Antibody Fv mutants against a Mirini globin domain

An arginine near the start of a helix was the most distinctive residue of this site, flanked in sequence by an aspartate and a leucine. The target was a globin domain-containing protein from Mirini, possibly just one domain of it. All structures and binding effects here were computed rather than measured, and may be mistaken.

Target sequence: MTAIRRVSKKSFPAYRSLEDDEIKLIKKTWDLVKENDYRFIDILRHEMLCDLQMYELYFNPNKKADICVQELTEFKNHPKNVYSSLNSIVGDLENENVIVEQMIEIGKRHGRLGISRKHISFMTSNIYQAVECTIGPCMFDRLVEQSWDKFLTSFNDVVGVTAMKNNCKHGLC

Starting Fv: VH: EVKLEESGGGLVQPGGSMKLSCAASGFEFHLQSMDWVRQSPEKGLEWVAEIRTRARRYATNYAESVKGRFTISRDDSRSVVYLQMNNLKPEDTGIYYCTGKRDQYWGQGTTLTVSS VL: DIVLTQSPASLAVSLGQRATISCRASESIFNFVYDLLNWFQQKAGQPPKFLIYAASKLQSGVPARFSGSGSGTDFSLIIHPVEEDDTAVYFCQQDRKKPPTFGGGTKLEIK

Backbone model:
């Protein structure tokens, strides 16, 4: 097995470096998701529809009364965008600087939309559940759970910290 | 140094209640699922309950033998995990350990005795 | 629930010899990467101490004379050479399916 090289350069403090075994488990379970990617996208879409009130703040932050969020092209495409972002990040898990820069960019975008850290945590929890449901609970043993918990907690904290630093409440940027 | 320190055990009559506490230090408590495991001569080591992290919305799971009677909870700001035990039975007697990081960290245990 | 059967229930081993403790799972505990079988040591009056995870990987600080082997349903803890400090009860644990379950323990005594 080829050793996974870790970057020695200082990383964003909120990101917790993954061990080689954790990277392997995340990539292997993500491969299972990729084999059934329509299922992951459908589950995430379902979760968004079930929690529409939370996602209205993402796509209608100005609370315009004539917008039906579930009919917006951006809303309909969001599950695919989440999948694409995860696919890119998981593919580069060994390259800590690369994935942290992607997370920071996601955080900046959410901050400019005025999205709170609580909303980012809610979205991250939906991602976790979609992975678990896509591959099945029998494949989610305690070591797999720990690996995904660590990764997604780091994701949530980097995105959340960055969003708070770049928050544009009431359009005041 | 990782430390887990259980407290709150003692003697209680059947049907009674008891609350255990576990103070944690020396690791990032808020990033770890926490568990209770008990040990008795008759049943050996037996997992009792888990509570997940904030990222998993503090989801809980229980052994079938304690469902409906025990409640696990945590306070991340104080780094403490709790086990509220109601309607206690003699078979709940044992040493109760607080564990973290998927049973890599263990406290010294606190003894619960359920006897008339 | 996955049942773990340990054997023997107890054994006595001479100083410097090899001790072998078996653990058999009622079903496979392989998770497509690792066999999720852990080993713990419990000395009298102490909590269990984590020794081995993923069937064969030593926890940091555990002496190299401890080793684990096996796959699927059949696993062994091997201690060689045995030292006086190894007197304890040894437990296996599966962490593949909830609830995590433990074996009944094996008492090791050093002659």
């Amino acid at each position: 097995m080829t050793a996974i090289r870790r970057v020695s350069k200082k990383s964003f403090p909120a990101y917790r470096s993954l061990e080689d075994d954790e990277i392997k488990l995340i990539k292997k379970t993500w491969d299972l998701v990729k084999e059934n990617d329509y299922r992951f996208i459908d589950i995430l879409r379902h979760e968004m529809l079930c929690d529409l009130q939370m996602y209205e703040l993402y796509f209608n932050p100005n609370k315009k009364a004539d917008i039906c969020v579930q009919e917006l092209t951006e809303f309909k495409n969001h599950p695919k965008n989440v999948y694409s972002s995860l696919n890119s990040i998981v593919g580069d898990l060994e390259n800590e600087n690369v994935i942290v820069e992607q997370m920071i960019e996601i955080g900046k975008r959410h901050g400019r939309l005025g999205i709170s850290r609580k909303h980012i945590s809610f979205m991250t929890s939906n991602i976790y559940q979609a992975v678990e449901c896509t591959i099945g609970p029998c494949m989610f043993d305690r070591l797999v759970e720990q690996s995904w918990d660590k990764f997604l907690t780091s994701f949530n904290d980097v995105v959340g910290v960055t969003a708070m630093k770049n928050n544009c409440k009431h359009g005041l940027c | 140094e990782v430390k887990l320190e259980e407290s709150g055990g003692g003697l209680v009559q059947p049907g009674g209640s008891m609350k255990l506490s576990c103070a944690a230090s020396g690791f990032e408590f808020h990033l770890q699922s926490m568990d209770w495991v008990r040990q008795s001569p008759e049943k050996g080591l037996e997992w009792v309950a888990e509570i997940r992290t904030r990222a998993r919305r503090y989801a809980t799971n229980y052994a079938e033998s304690v469902k409906g009677r025990f409640t696990i909870s945590r306070d991340d700001s104080r780094s403490v995990v709790y086990l509220q035990m109601n309607n206690l039975k003699p078979e709940d007697t044992g040493i109760y350990y607080c564990t973290g990081k998927r049973d890599q960290y263990w406290g010294q245990g606190t003894t619960l005795t359920v006897s008339s | 629930d996955i049942v773990l059967t340990q054997s023997p229930a107890s054994l006595a081993v001479s100083l410097g010899q090899r001790a072998t403790i078996s653990c058999r799972a009622s079903e496979s505990i392989f998770n497509f990467v690792y066999d999720l079988l852990n080993w713990f040591q419990q000395k009298a009056g102490q909590p269990p101490k984590f020794l081995i995870y993923a069937a064969s990987k030593l926890q940091s600080g555990v002496p190299a004379r401890f080793s684990g082997s096996g796959s699927g349903t059949d696993f062994s803890l091997i201690i060689h050479p045995v030292e006086e400090d190894d007197t304890a009860v040894y437990f296996c644990q599966q962490d593949r399916k909830k609830p995590p379950t433990f074996g009944g323990g094996t008492k090791l005594e050093i002659k």

Numbering runs sequentially along each chain and follows no antibody scheme. Binder residues are marked HC (heavy chain) or LC (light chain), and unmarked residues belong to the target.

That arginine, R142, initially formed salt bridges with HC D103 and LC D95. CDR-H2 lay against the helix bearing Y128 and E132, while CDR-L1 covered D21, L25 and L143. Each mutant was made from, and compared with, the working design, meaning the best so far.

Mutant 1. Where L to M at LC position 36 and P to N at LC position 100 were made, predicted affinity slipped. LC L36 in CDR-L1 had packed against D141 and L143, while LC P100 in CDR-L3 only grazed R142. The mutant could not be placed reliably on the target, so its contacts were unknown and neither mutation could be singled out. Both were dropped.

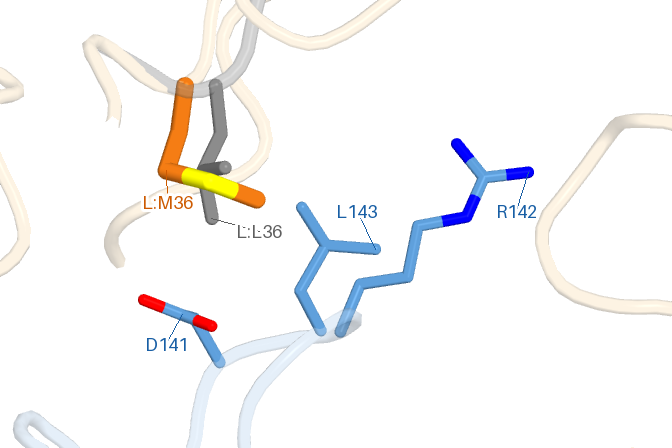
L to M at LC position 36, with the old side chain in gray, the new one in orange, and target D141, R142 and L143 in blue. In every panel, a dashed line is a polar contact in that particular model; the text follows the consensus of the predictions, so the two can differ.

Mutant 2. The takeaway for N in place of R at LC position 96 was that predicted binding deteriorated. This CDR-L3 arginine had hydrogen-bonded to the backbone of C138, in a target loop. No trustworthy pose emerged, but asparagine may have been too short to reach that backbone. The arginine stayed.

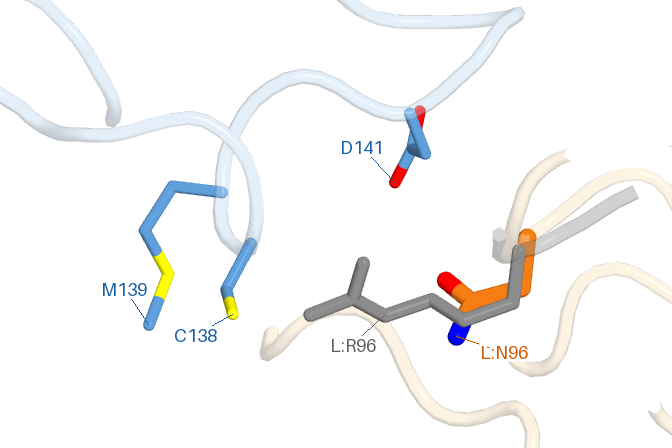
R to N at LC position 96, with target C138, M139 and D141.

Mutant 3. R to Y at HC position 102, with Y to L at LC position 34, rendered the binder more potent in predicted binding. In CDR-H3, HC R102 had formed a salt bridge with E145 but sat close to the like-charged R142. Tyrosine gave up the bridge and kept the packing on R142 and Q146, possibly relieving repulsion. In CDR-L1, leucine still packed on D21 and L143 but lost the hydrogen bond to D21 and the contact with L25. HC R56 also lost its salt bridge with E132. The gain could not be divided between the mutations, and both entered the working design.

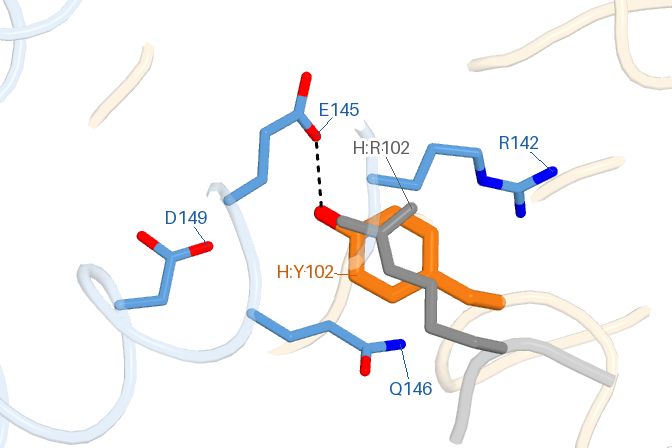
R to Y at HC position 102, with target R142, E145, Q146 and D149.

Mutant 4. When R to Q at HC position 52 and R to Y at LC position 96 were modeled, the complex was greatly destabilized. HC R52 in CDR-H2 had hydrogen-bonded to Y128 and paired with E132, while LC R96 had held the C138 backbone and paired with D141. The new binding mode was too uncertain to read. Removing positive charge from separate acidic spots was a plausible cause, and neither mutation was kept.

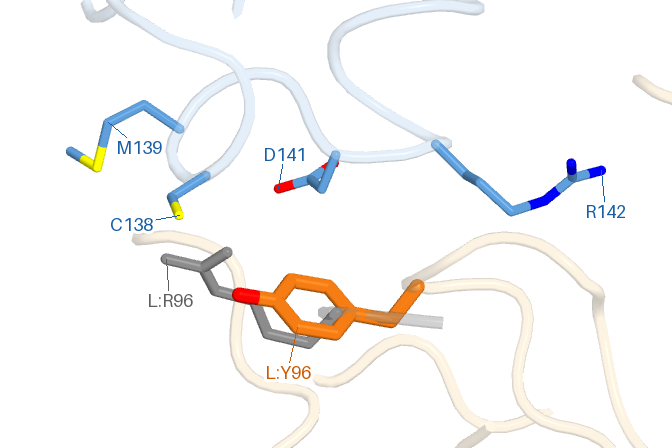
R to Y at LC position 96, with target C138, M139, D141 and R142.

Mutant 5. With A to L at HC position 55, the binder was predicted to bind far better. The CDR-H2 alanine had offered only a backbone hydrogen bond to S125. Leucine kept it and packed against T124, Y128 and L152, apparently filling a largely nonpolar patch between helices that alanine was too small to cover. Nearby, HC R56 regained E132, and HC R57 hydrogen-bonded to the F122 backbone and packed on S125, although LC F32 left K28. This became the working design.

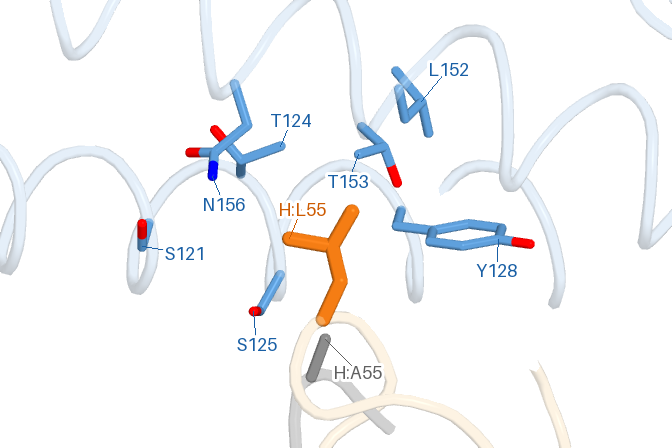
A to L at HC position 55, with target residues including T124, S125, Y128 and L152.

Mutant 6. Where L to N at LC position 36 was made, predicted affinity was about preserved. The similarly sized asparagine still packed on L143 and traded packing on D141 for a hydrogen bond to it. HC E50 also gained a salt bridge with R142. This half-polar, half-greasy spot seemed to accept either chemistry, and leucine was retained.

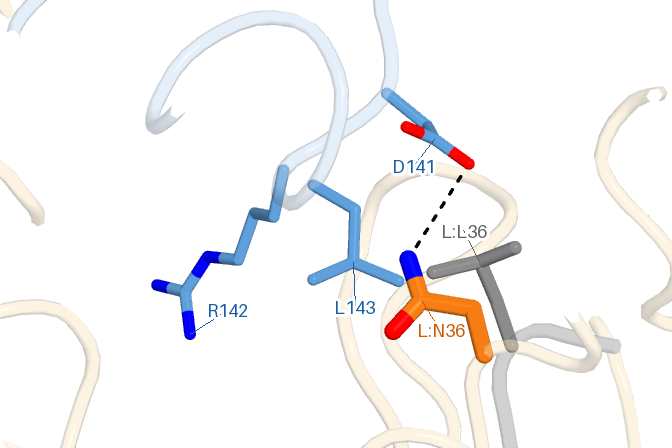
L to N at LC position 36, with target D141, R142 and L143.

Mutant 7. For R to H at HC position 56, the takeaway was that computed binding deteriorated. The CDR-H2 arginine had packed on Y128 and formed a salt bridge with E132. Histidine kept the packing and hydrogen-bonded to Y128 and D149, but lost the bridge. A shorter, mostly neutral side chain probably could not replace that charge pairing, and the mutation was dropped.

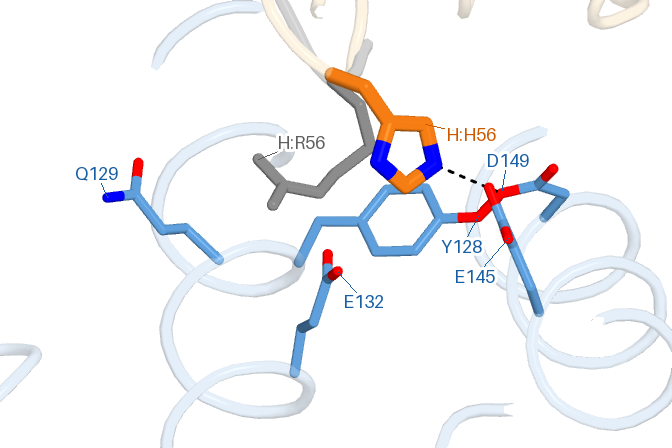
R to H at HC position 56, with target residues including Y128, E132 and D149.

Mutant 8. Q to E at HC position 104, with L to N at LC position 36, left the binder neither more nor less potent in predicted binding. At the CDR-H3 position, glutamine and glutamate alike only brushed Q146, so the new charge had little to act on. LC N36 again hydrogen-bonded to D141 and packed on L143. The working design was unchanged.

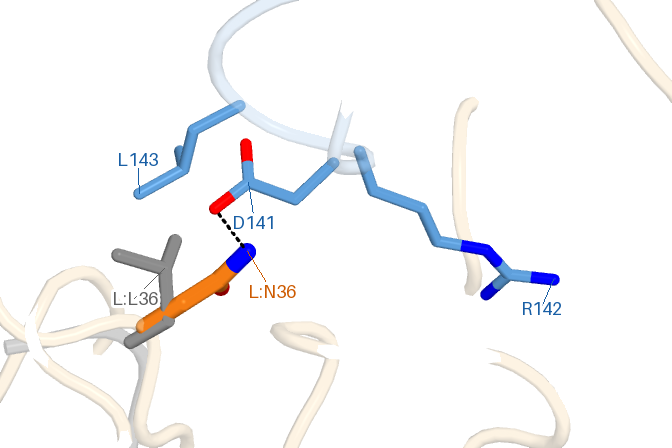
L to N at LC position 36, with target D141, R142 and L143.

Mutant 9. When D to R at HC position 103 was modeled, the complex was essentially unaffected in stability. This CDR-H3 reversal replaced a salt bridge to R142 with a nearby like charge, and the bridges from HC D35 to R142 and HC R52 to E132 also vanished. The contacts did not explain the tolerance, which cautioned against reading mutant 3 as simple relief of repulsion. Aspartate stayed.

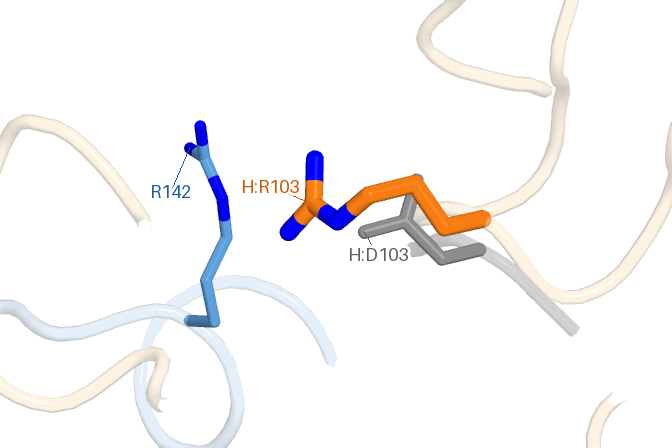
D to R at HC position 103, with target R142.

Mutant 10. With Y to T at HC position 102, the binder was expected to bind about equally well. Tyrosine had by now packed on R142, E145 and Q146 and hydrogen-bonded to E145 and D149, whereas threonine merely skimmed Q146. Neighbors may have compensated, as HC S33 hydrogen-bonded to E145 and HC K101 packed on R142 despite their like charges. Tyrosine was retained, though it was evidently replaceable here.

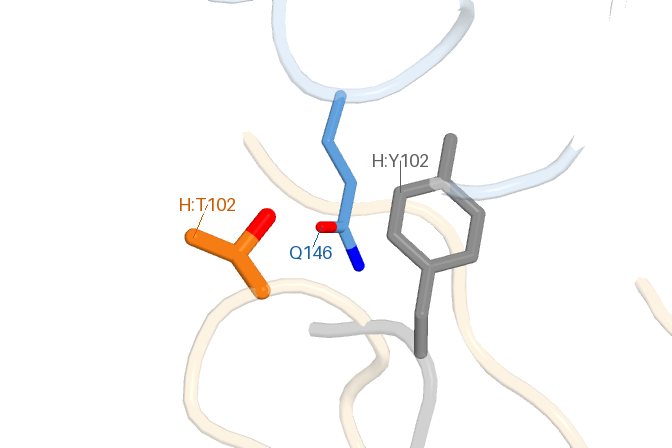
Y to T at HC position 102, with target Q146 and the old binder laid onto the new pose.

Mutant 11. Where E to D at HC position 50 and L to M at HC position 55 were made, predicted affinity was roughly preserved. Neither acid at the first of these CDR-H2 positions made a lasting target contact. Methionine kept the backbone bond to S125 and the packing on Y128 and L152, exchanging T124 for T153. HC R52 and HC R57 lost some contacts, but the result suggested that another sizable hydrophobic side chain could serve the patch. Neither mutation was adopted.

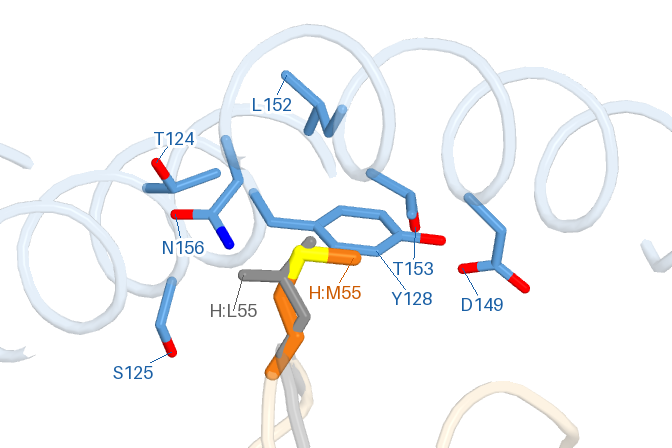
L to M at HC position 55, with target residues including T124, S125, Y128, L152 and T153.

Mutant 12. The takeaway for S to L at HC position 33, with K to G at HC position 101, was that predicted binding improved. The CDR-H1 serine had made no stable contact, and the CDR-H3 lysine only grazed Q146. Leucine now packed on R142 and the glycine backbone hydrogen-bonded to it, perhaps because removing the lysine let the loop approach. HC E50 paired with R142 and HC T53 engaged D149, while HC E28 left R16, HC L31 left T153, and HC Y102 lost its bond to D149. Neither mutation was tested alone, and both joined the working design.

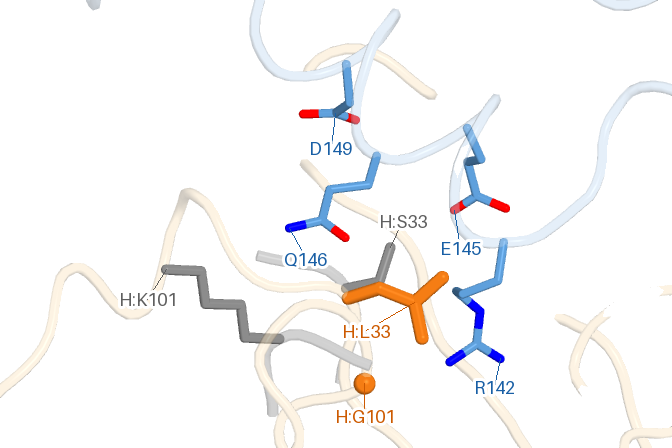
S to L at HC position 33 and K to G at HC position 101, with target R142, E145, Q146 and D149.

Mutant 13. Y to F at HC position 102, with Q to K at HC position 104, rendered the binder less potent in predicted binding. Phenylalanine still packed on R142, E145 and Q146 but, lacking a hydroxyl, lost the hydrogen bond to E145, along with the D149 contact. Lysine made no lasting contact where glutamine had brushed R142. HC L33 also came off R142, and HC R52 lost its bond to Y128. Both mutations were dropped.

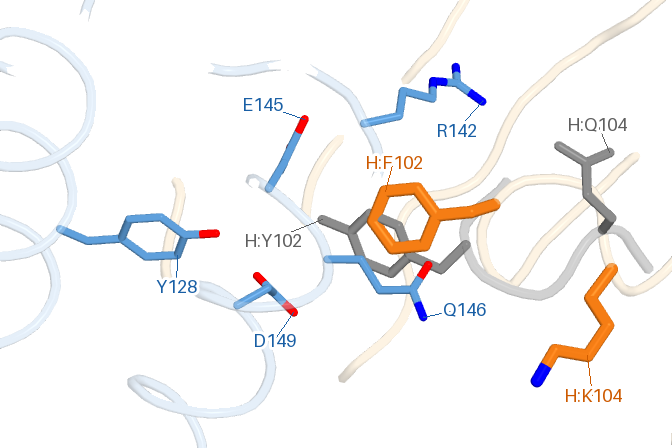
Y to F at HC position 102 and Q to K at HC position 104, with target Y128, R142, E145, Q146 and D149.

Mutant 14. When G to N at HC position 101 and Y to F at HC position 102 were modeled, the complex was destabilized. Asparagine lost the backbone bond to R142 and only grazed Q146, while phenylalanine, HC L33 and HC R52 lost the same contacts as in mutant 13. A ring without a hydroxyl may have suited these acids poorly, whereas the small threonine had left room for another donor. Phenylalanine was never tested alone, however, and neither mutation was kept.

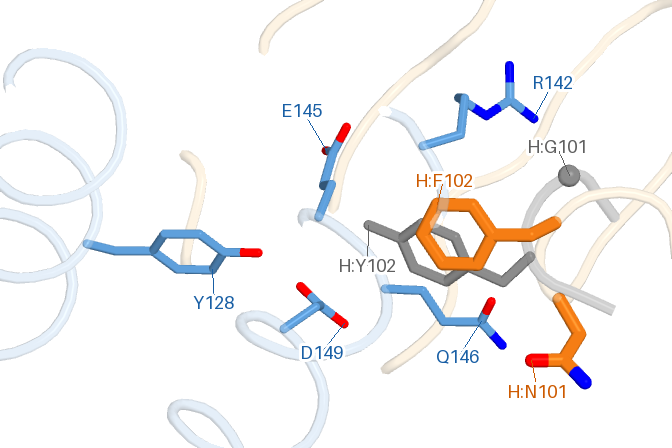
G to N at HC position 101 and Y to F at HC position 102, with target Y128, R142, E145, Q146 and D149.

Mutant 15. With R to D at LC position 96, the binder was predicted to bind worse. Aspartate lost the hydrogen bond to the C138 backbone and placed a negative charge near D141. Together with the asparagine and tyrosine mutants, this suggested that the loop favored a long, positively charged donor. The arginine stayed.

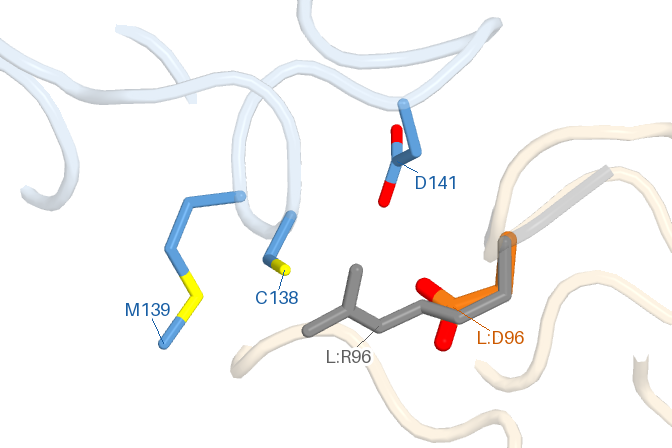
R to D at LC position 96, with target C138, M139 and D141.

Mutant 16. Where L to N at LC position 34 and D to N at LC position 95 were made, predicted affinity slipped. LC N34 kept L143 and swapped packing on D21 for a hydrogen bond. In CDR-L3, LC N95 still packed on R142 but lost the aspartate's salt bridge and backbone-to-backbone hydrogen bond with it. HC L33 also left R142. A looser hold on that arginine was a plausible cause, though the mutations were not separated. Both were dropped.

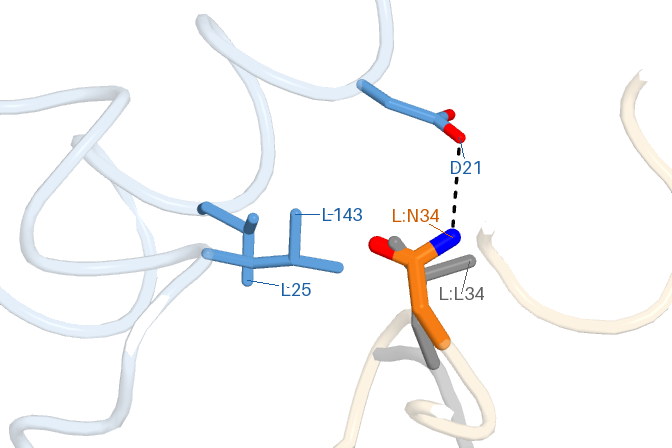
L to N at LC position 34, with target D21, L25 and L143.

Mutant 17. For R to Y at HC position 56, the takeaway was that computed binding deteriorated. Tyrosine kept the packing on Y128 and Q129 and both packed against and hydrogen-bonded to E132. It lost the salt bridge with E132 and the hydrogen bond to Q129, and HC R52 again let go of Y128. As with histidine, neutral contacts appeared unable to replace the charge, so arginine was kept.

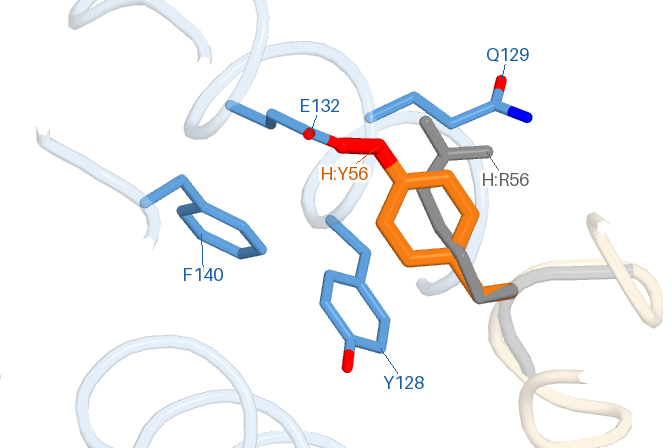
R to Y at HC position 56, with target Y128, Q129, E132 and F140.

The best design overall was mutant 12, carrying HC L33, HC L55, HC G101, HC Y102 and LC L34. It was predicted to bind far better than the starting Fv, with a confidently modeled interface.

Final Fv: VH: EVKLEESGGGLVQPGGSMKLSCAASGFEFHLQLMDWVRQSPEKGLEWVAEIRTRLRRYATNYAESVKGRFTISRDDSRSVVYLQMNNLKPEDTGIYYCTGGYDQYWGQGTTLTVSS VL: DIVLTQSPASLAVSLGQRATISCRASESIFNFVLDLLNWFQQKAGQPPKFLIYAASKLQSGVPARFSGSGSGTDFSLIIHPVEEDDTAVYFCQQDRKKPPTFGGGTKLEIK

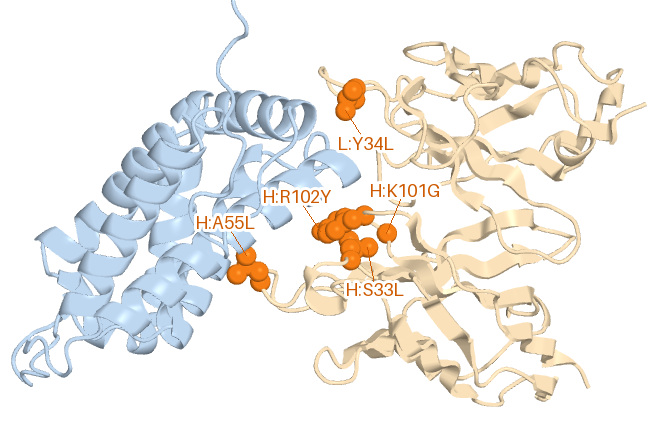
The whole final complex, with the target in pale blue, the binder in pale orange, and side chains that differ from the start as orange spheres.

Against this target, the predictions favored a sizable hydrophobic side chain at HC position 55, covering Y128 and L152. Leucine there gave the clearest gain from a single mutation. They also favored surrounding R142 with packing from HC L33, the backbone of HC G101, and acids at LC 95, HC 35 and HC 50, although these contributions were not isolated. Arginine was preferred at HC 56, facing E132, and at LC 96, facing the C138 backbone, and probably also at HC 52, near E132 and E145. HC 102 suited tyrosine, with threonine tolerated when tried, while LC 36 and HC 103 were forgiving. The predictions argued against neutral replacements for those arginines, an acid at LC 96 and, less certainly, phenylalanine at HC 102 or loss of the charge at LC 95.